The target is a glycosyl transferase family 28 C-terminal domain-containing protein from Paenibacillus.

Target sequence: MIFVTVGSQRFPFPRLFQMVDQLIRDRVITGKVIAQVGYTDYQSDNMDIHQFLQESEMKECIRNSDIIVTHAGIGTITQCLESGKKIIVVPRKRELGEHVDNHQIEIANVFRDKKLITVANSQQEIQTIIEHMDSIHLQNYVRPESELVLALKQYVDQL

Starting minibinder sequence: MSAAEELLDILAFFEPEFLENKNNPDGLIKFFEKIISILEYDDDVDFSEHIEILKELIEIIKSQ

Here is the predicted structure of the unmutated complex.
């Protein structure tokens, strides 16, 4: 199963669902697809469309998925990382009217550089990632014991 | 998990930028302001408490 979500962000993201829908029509995606479209006005006979999901329903969709396809929201990415599922992130672009800025591109790059997620910017890139998913090695999310935690703690303690 | 602990996890993803600015108060303020902006537009999770913590940290830095 593939779970496609934009969470509950107020910015419509039809491009994400259009790309996934076409991959279903092209037979690249052949299993069940559940989509949480949020504020996006999108309908398809190829996907099980939900506008919003309760927290328990979201957790169930994540648990039952093999792959999660989502936007570059920090809240959504961190929730998906806790599951250990493979994640394809498609960042929203300001130039396409999908967000007020391009912070999602930066967020996507941060998590990709840590090898925590895969990033796609086009339908073809999603296809390539899906076709090679078994050979992609991602790092497990581990709660960081980092220099940042120590440095920030020291900074606060100096008050 | 508390909002403070969740905030530390979020900030850890941006660790290189934090470390670059940790000895530069103006740079650190700008870094925290960027994180506030990211969290304000991320409606997937209610980050109100996380944002308030960041605002408090900024005020502490400004009072130095």
């Amino acid at each position: 199963m593939i779970f496609v979500t934009v969470g509950s962000q107020r910015f419509p993201f039809p491009r994400l669902f259009q790309m996934v829908d076409q991959l279903i029509r092209d037979r690249v995606i052949t299993g069940k697809v559940i989509a949480q479209v949020g504020y996006t006005d999108y309908q398809s006979d190829n996907m099980d469309i939900h506008q919003f999901l309760q927290e328990s329903e979201m957790k169930e969709c994540i648990r039952n998925s093999d792959i999660i396809v989502t936007h570059a929201g920090i809240g959504t990415i961190t929730q998906c990382l806790e599951s250990g599922k493979k994640i394809i992130v498609v960042p929203r672009k300001r130039e396409l009217g999908e967000h007020v800025d391009n912070h999602q591109i930066e967020i996507a790059n941060v998590f990709r550089d840590k090898k925590l997620i895969t990033v796609a910017n086009s339908q073809q890139e999603i296809q390539t990632i899906i076709e090679h998913m078994d050979s992609i090695h991602l790092q497990n999310y581990v709660r960081p014991e980092s220099e940042l935690v120590l440095a920030l703690k020291q900074y606060v303690d100096q008050l | 998990m508390s909002a403070a602990e969740e905030l530390l996890d979020i900030l850890a993803f941006f660790e290189p930028e934090f470390l670059e600015n940790k000895n530069n108060p103006d740079g650190l303020i700008k870094f925290f302001e960027k994180i506030i902006s990211i969290l304000e537009y991320d409606d997937d999770v209610d980050f109100s408490e996380h944002i308030e913590i960041l605002k408090e940290l900024i005020e502490i830095i400004k009072s130095q």

Every structure and binding effect described here is computed, not measured.

The first trial makes the substitution E15->V in helix 1 of the binder, where the glutamate lies against target L148 and hydrogen-bonds to its backbone. The change is predicted to weaken binding, so the starting design remains the baseline. Valine cannot be placed reliably, but its side chain's inability to hydrogen-bond is a plausible cause.

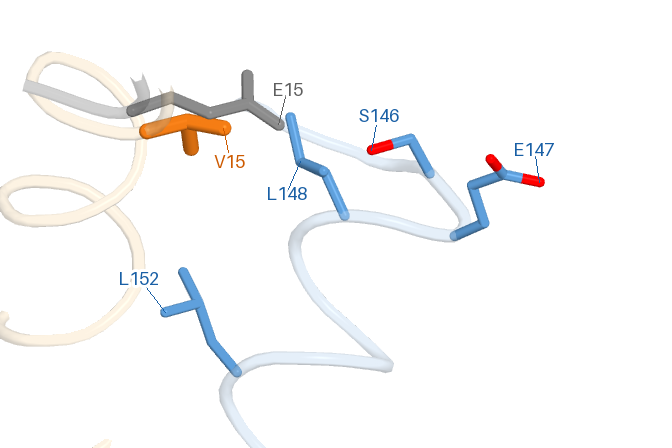
E15->V, with the old side chain gray, the new one orange, and target S146, E147, L148 and L152 blue. Here and below, any dashes link polar atoms that lie close in one sampled model; the text follows the consensus of the predictions, so the two can differ.

Next, Y41->F in helix 2 is paired with F47->H in the following loop. The tyrosine touches target H99 and V100, and the phenylalanine target G75. The pair is predicted to be neutral and is not kept. Binder F41 retains both contacts while H47 has no lasting partner, suggesting that the tyrosine hydroxyl adds little.

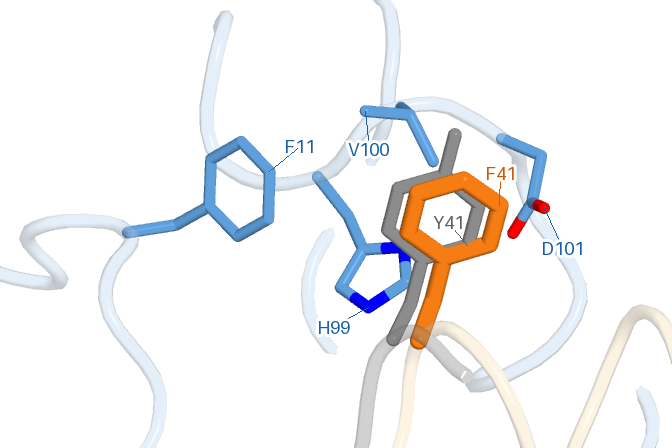
Y41->F beside target H99 and V100.

F18->Y alters a helix 1 residue touching target L148, A151 and L152, while E56->Q alters a helix 3 residue with no stable contact. This design comes out ahead in the prediction and becomes the baseline. The tyrosine keeps only target L148, the glutamine reaches target L159, and binder K22 gains a salt bridge to target E147. Either substitution could be responsible.

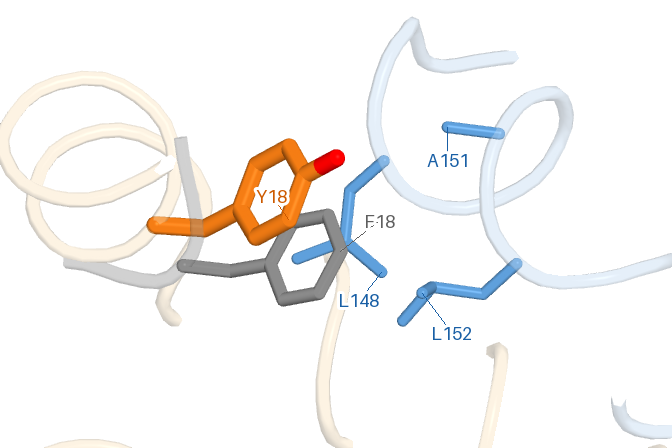
F18->Y with target L148, A151 and L152.

In helix 1, L8->Y replaces a leucine resting on target L152, K153 and V156. Predicted binding is essentially unchanged, and the leucine stays. Tyrosine adds target V149, but contacts lost elsewhere may offset the gain.

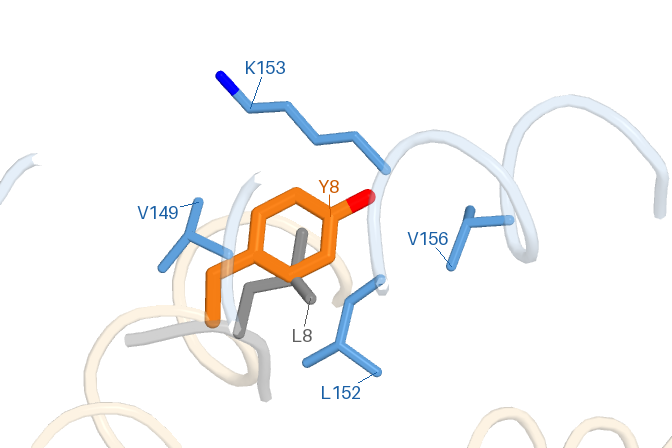
L8->Y among target V149, L152, K153 and V156.

D43->E lengthens a loop residue that touches target Q9 and forms a salt bridge with target R10. The variant is level with the baseline by the score and is set aside. Glutamate preserves the bridge and adds hydrogen bonds to target S8 and R10, so either acid seems to serve.

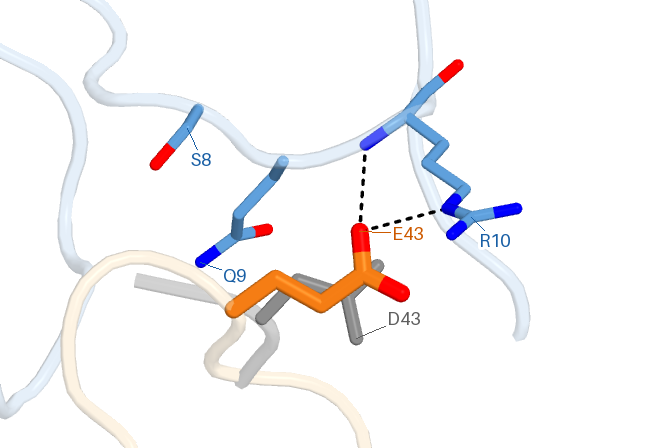
D43->E near target S8, Q9 and R10.

F14->W enlarges a helix 1 ring that sits against target I74 and V110. The variant is predicted to bind more tightly and is carried forward. Tryptophan keeps both contacts, reaches target I107 and hydrogen-bonds to target E106. Its indole probably suits this site by offering both a broad nonpolar face and an NH donor for the neighboring acid.

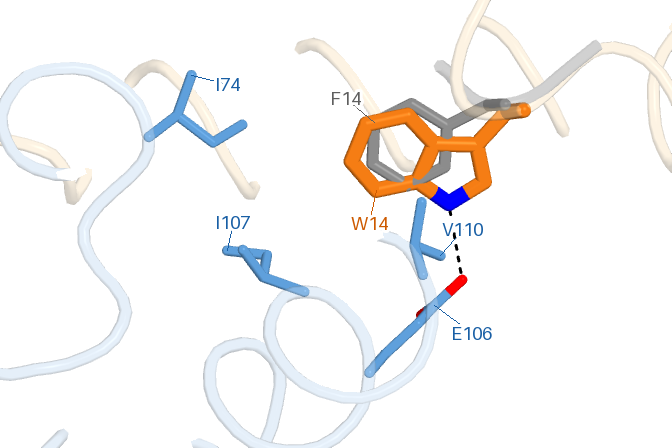
F14->W with target I74, E106, I107 and V110.

Y41->E puts an acid where the binder's tyrosine meets target H99 and V100. The substitution is predicted to be neutral, and the baseline stands. Glutamate still touches target H99 and hydrogen-bonds to target H103, but repulsion from nearby target D101 may cancel the benefit.

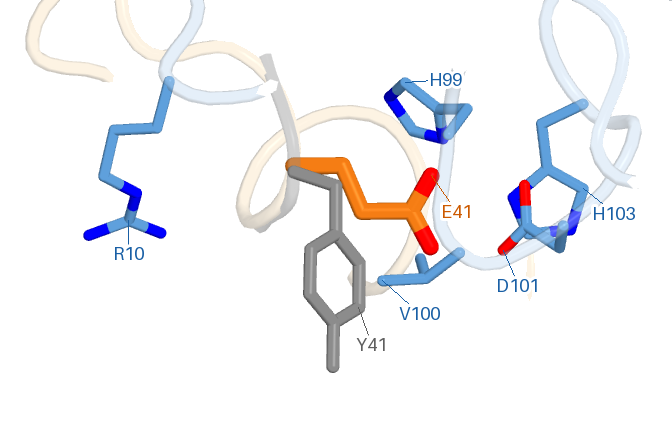
Y41->E beside target H99, V100, D101 and H103.

The next trial combines I10->L, W14->F and Q56->S. The isoleucine touches target I74, the tryptophan target I74, E106, I107 and V110, and the glutamine target L159. The combination falls far behind in the prediction and is discarded. Leucine and serine keep their predecessors' partners, whereas phenylalanine loses target I107 and the bond to E106. That loss probably contributes, though the other substitutions may share the cost.

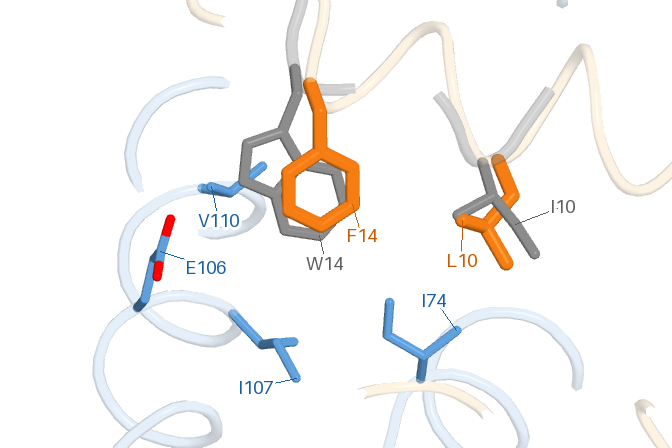
W14->F and I10->L with target I74, E106, I107 and V110.

E15->K is tried with the loop substitution D42->E. Binder E15 now hydrogen-bonds to target S146 and the E147 backbone, and binder D42 to the backbone of target I74 and G75. Together they are predicted to weaken binding greatly, and neither is retained. Lysine merely touches target L148, while the new glutamate trades its bond to target G75 for one to target Q9. Lost backbone bonds at both sites are a likely explanation.

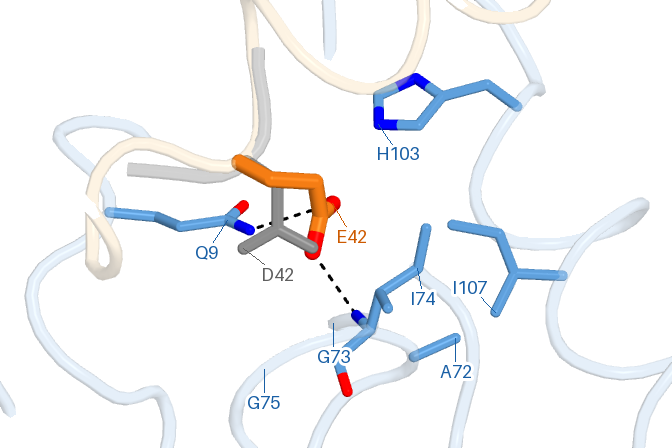
D42->E near target Q9, G73, I74 and G75.

F13->L and W14->F shrink adjacent helix 1 residues. The first covers target F111, K114, L116 and Y141, and the second target I74, E106, I107 and V110. The result is inferior by the score and is dropped. Leucine holds only target F111 and K114, and phenylalanine only target V110, which suggests that too little nonpolar surface is buried.

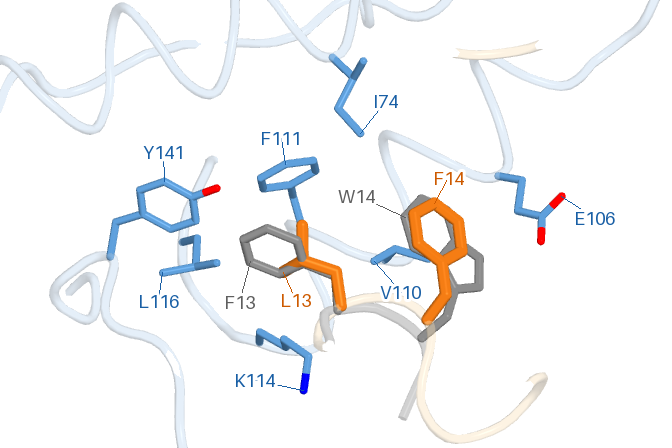
F13->L and W14->F with target I74, V110, F111 and K114.

In helix 3, L57->I replaces a leucine touching target V156. The variant is predicted to bind much more weakly, so leucine is retained. Isoleucine meets target Y155 instead. Its branching near the backbone may disturb helix packing, but the contacts do not explain so large an effect.

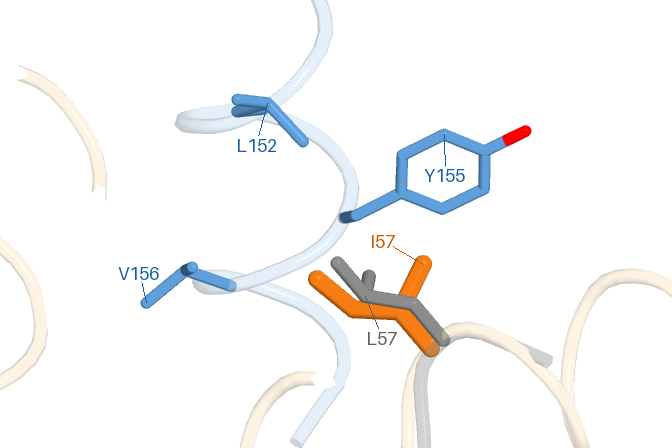
L57->I beside target L152, Y155 and V156.

V45->A trims a loop residue lying against target G75. The prediction shows no real change, and valine stays. Alanine only grazes that glycine, so the extra bulk appears to matter little.

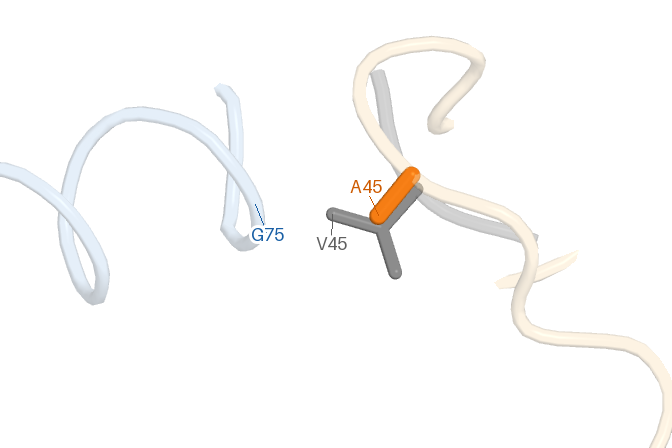
V45->A next to target G75.

L39->E introduces a charge in helix 2, where the leucine just brushes target I74. It is predicted to be deleterious and is rejected. Glutamate finds no consistent partner, and binder W14 loses contact with target I74. The leucine may therefore help position neighboring interface residues.

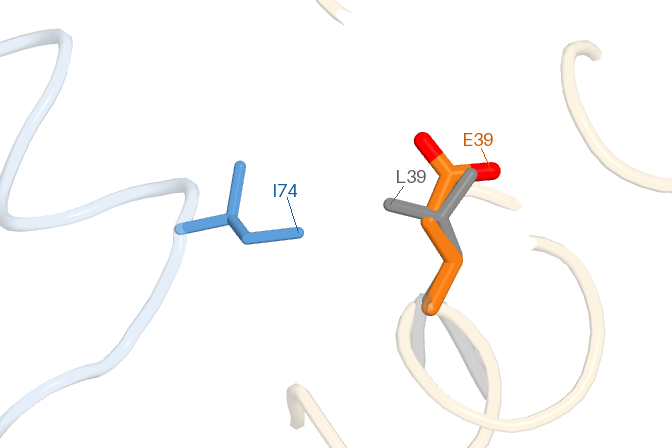
L39->E next to target I74.

Helix 1 next receives E5->D, E15->R and L19->R. Binder E5 skims target R143, E15 engages target S146 through L148, and L19 leans on target E147. The design is far inferior by the score and is not adopted. Aspartate gains a salt bridge to target R143, but binder R19 hardly reaches target E147. Binder R15 still bonds to target S146, yet loses the backbone bond and approaches positively charged target K114, plausibly accounting for part of the decline.

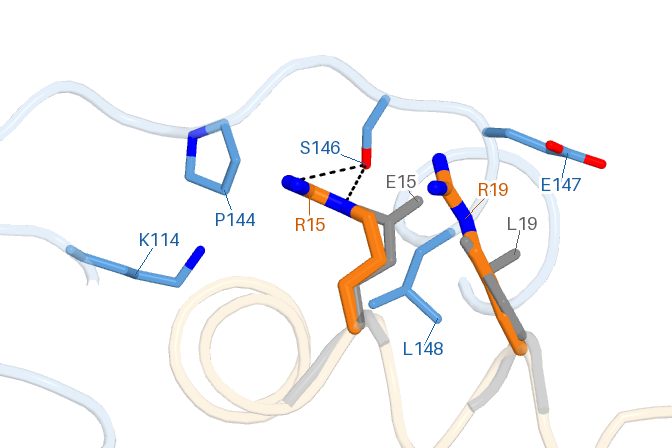
E15->R and L19->R with target K114, S146, E147 and L148.

Q56->M and Q64->R replace a glutamine on target L159 and a terminal one in glancing contact with target Y155. The pair comes out behind in the prediction, leaving the baseline in place. Methionine keeps target L159 and arginine hydrogen-bonds to target Y155, so the local contacts offer no clear explanation.

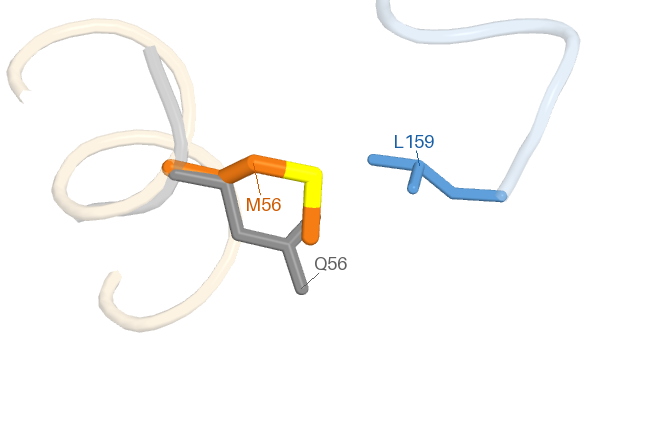
Q56->M beside target L159.

E15->L exchanges the glutamate bonded to target S146 and the E147 backbone for a nonpolar residue. This is predicted to weaken binding, and glutamate remains. Leucine touches target L148 without hydrogen-bonding. As with the earlier replacements here, the likely shortfall is a carboxylate able to accept bonds from the target backbone.

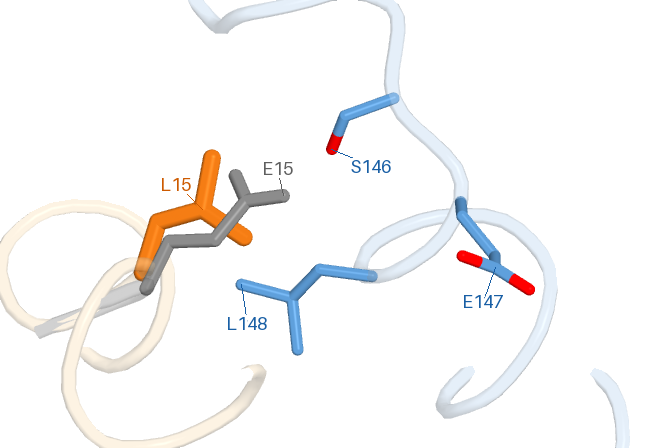
E15->L with target S146, E147 and L148.

Another trial joins E5->I, L8->F and D44->S. Binder E5 lightly touches target R143, and L8 rests on target V149, L152 and K153. Binder D44 hydrogen-bonds to target H71, T76 and the S8 backbone. The set is predicted to be deleterious and is discarded. Isoleucine reaches target K153, phenylalanine keeps only target L152, and serine bonds only to the target G75 backbone. Losing the aspartate's network may matter, although its effect is not isolated.

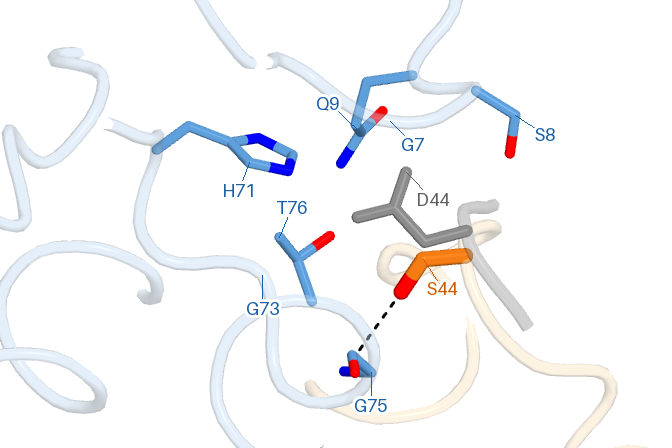
D44->S among target S8, H71, G75 and T76.

F13->L and Y41->E return, now with S37->T in helix 2. Binder F13 covers target F111, K114, L116 and Y141, Y41 meets target H99 and V100, and S37 scarcely reaches target D101 and H103. The combination is predicted to strengthen binding and becomes the baseline. Leucine settles on target V110 and F111, threonine lies against target H103, and glutamate hydrogen-bonds to that histidine. Since Y41->E alone is predicted to be neutral, the two helix 2 residues may cooperate, but no single substitution can be credited.

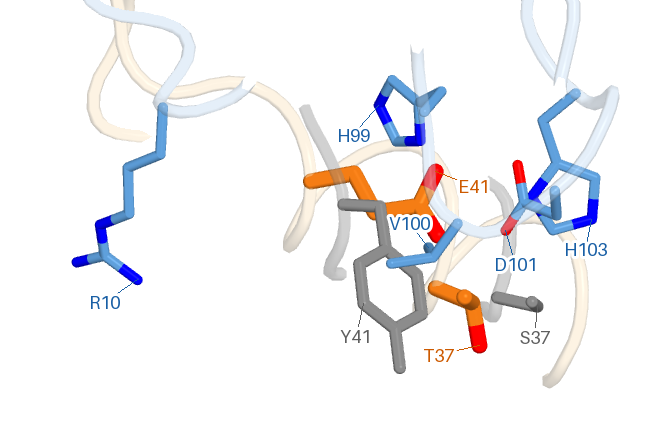
Y41->E and S37->T with target H99, D101 and H103.

K34->N, E41->W and D43->Y remove three charges from the binder. K34 forms a salt bridge with target E106, E41 bonds to target H103, and D43 touches target S8 and Q9. The variant is predicted to bind far more weakly and is rejected. Asparagine makes only a hydrogen bond to target E106, tryptophan spreads over target F11, H99, V100 and H103 without bonding to the latter, and tyrosine keeps only target S8. Added bulk apparently fails to replace the lost polar interactions.

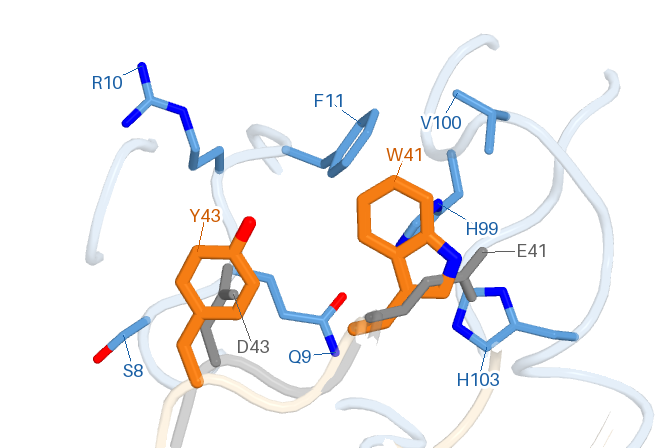
E41->W and D43->Y near target S8, F11, H99 and H103.

The best design overall carries F13->L, F14->W, F18->Y, S37->T, Y41->E and E56->Q. It is far superior to the start by the score, and its interface is modelled with confidence.

Final sequence: MSAAEELLDILALWEPEYLENKNNPDGLIKFFEKIITILEEDDDVDFSEHIEILKQLIEIIKSQ

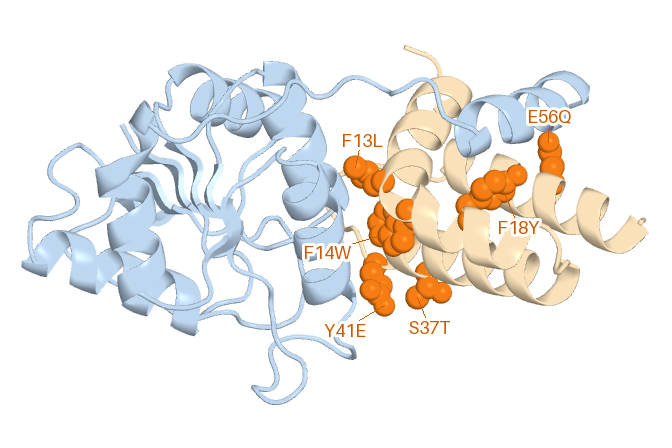
The final complex, with the target pale blue, the binder pale orange, and side chains that differ from the start as orange spheres.

Against this target, the predictions favor a nonpolar center flanked by acidic hydrogen-bond acceptors. The clearest preferences in the binder are tryptophan at 14, covering target I74, I107 and V110 while bonding to E106, and glutamate at 15, facing the backbone of target E147 and L148. Leucine is favored at 39, beside target I74, and at 57, near target Y155.

Evidence from combined substitutions is less direct, but supports binder aspartates at 42 and 44 for target S8, G75 and T76, lysine at 34 opposite target E106, and threonine at 37 with glutamate at 41 around target H103. In that setting leucine suffices at 13, while Y18 and Q56 are favored as a pair. Binder positions 8, 43 and 45 tolerate some variation. The predictions argue against nonpolar or positive residues at 15, a smaller ring at 14, an acid at 39 and isoleucine at 57, and suggest caution in trading salt bridges or backbone hydrogen bonds for bulk.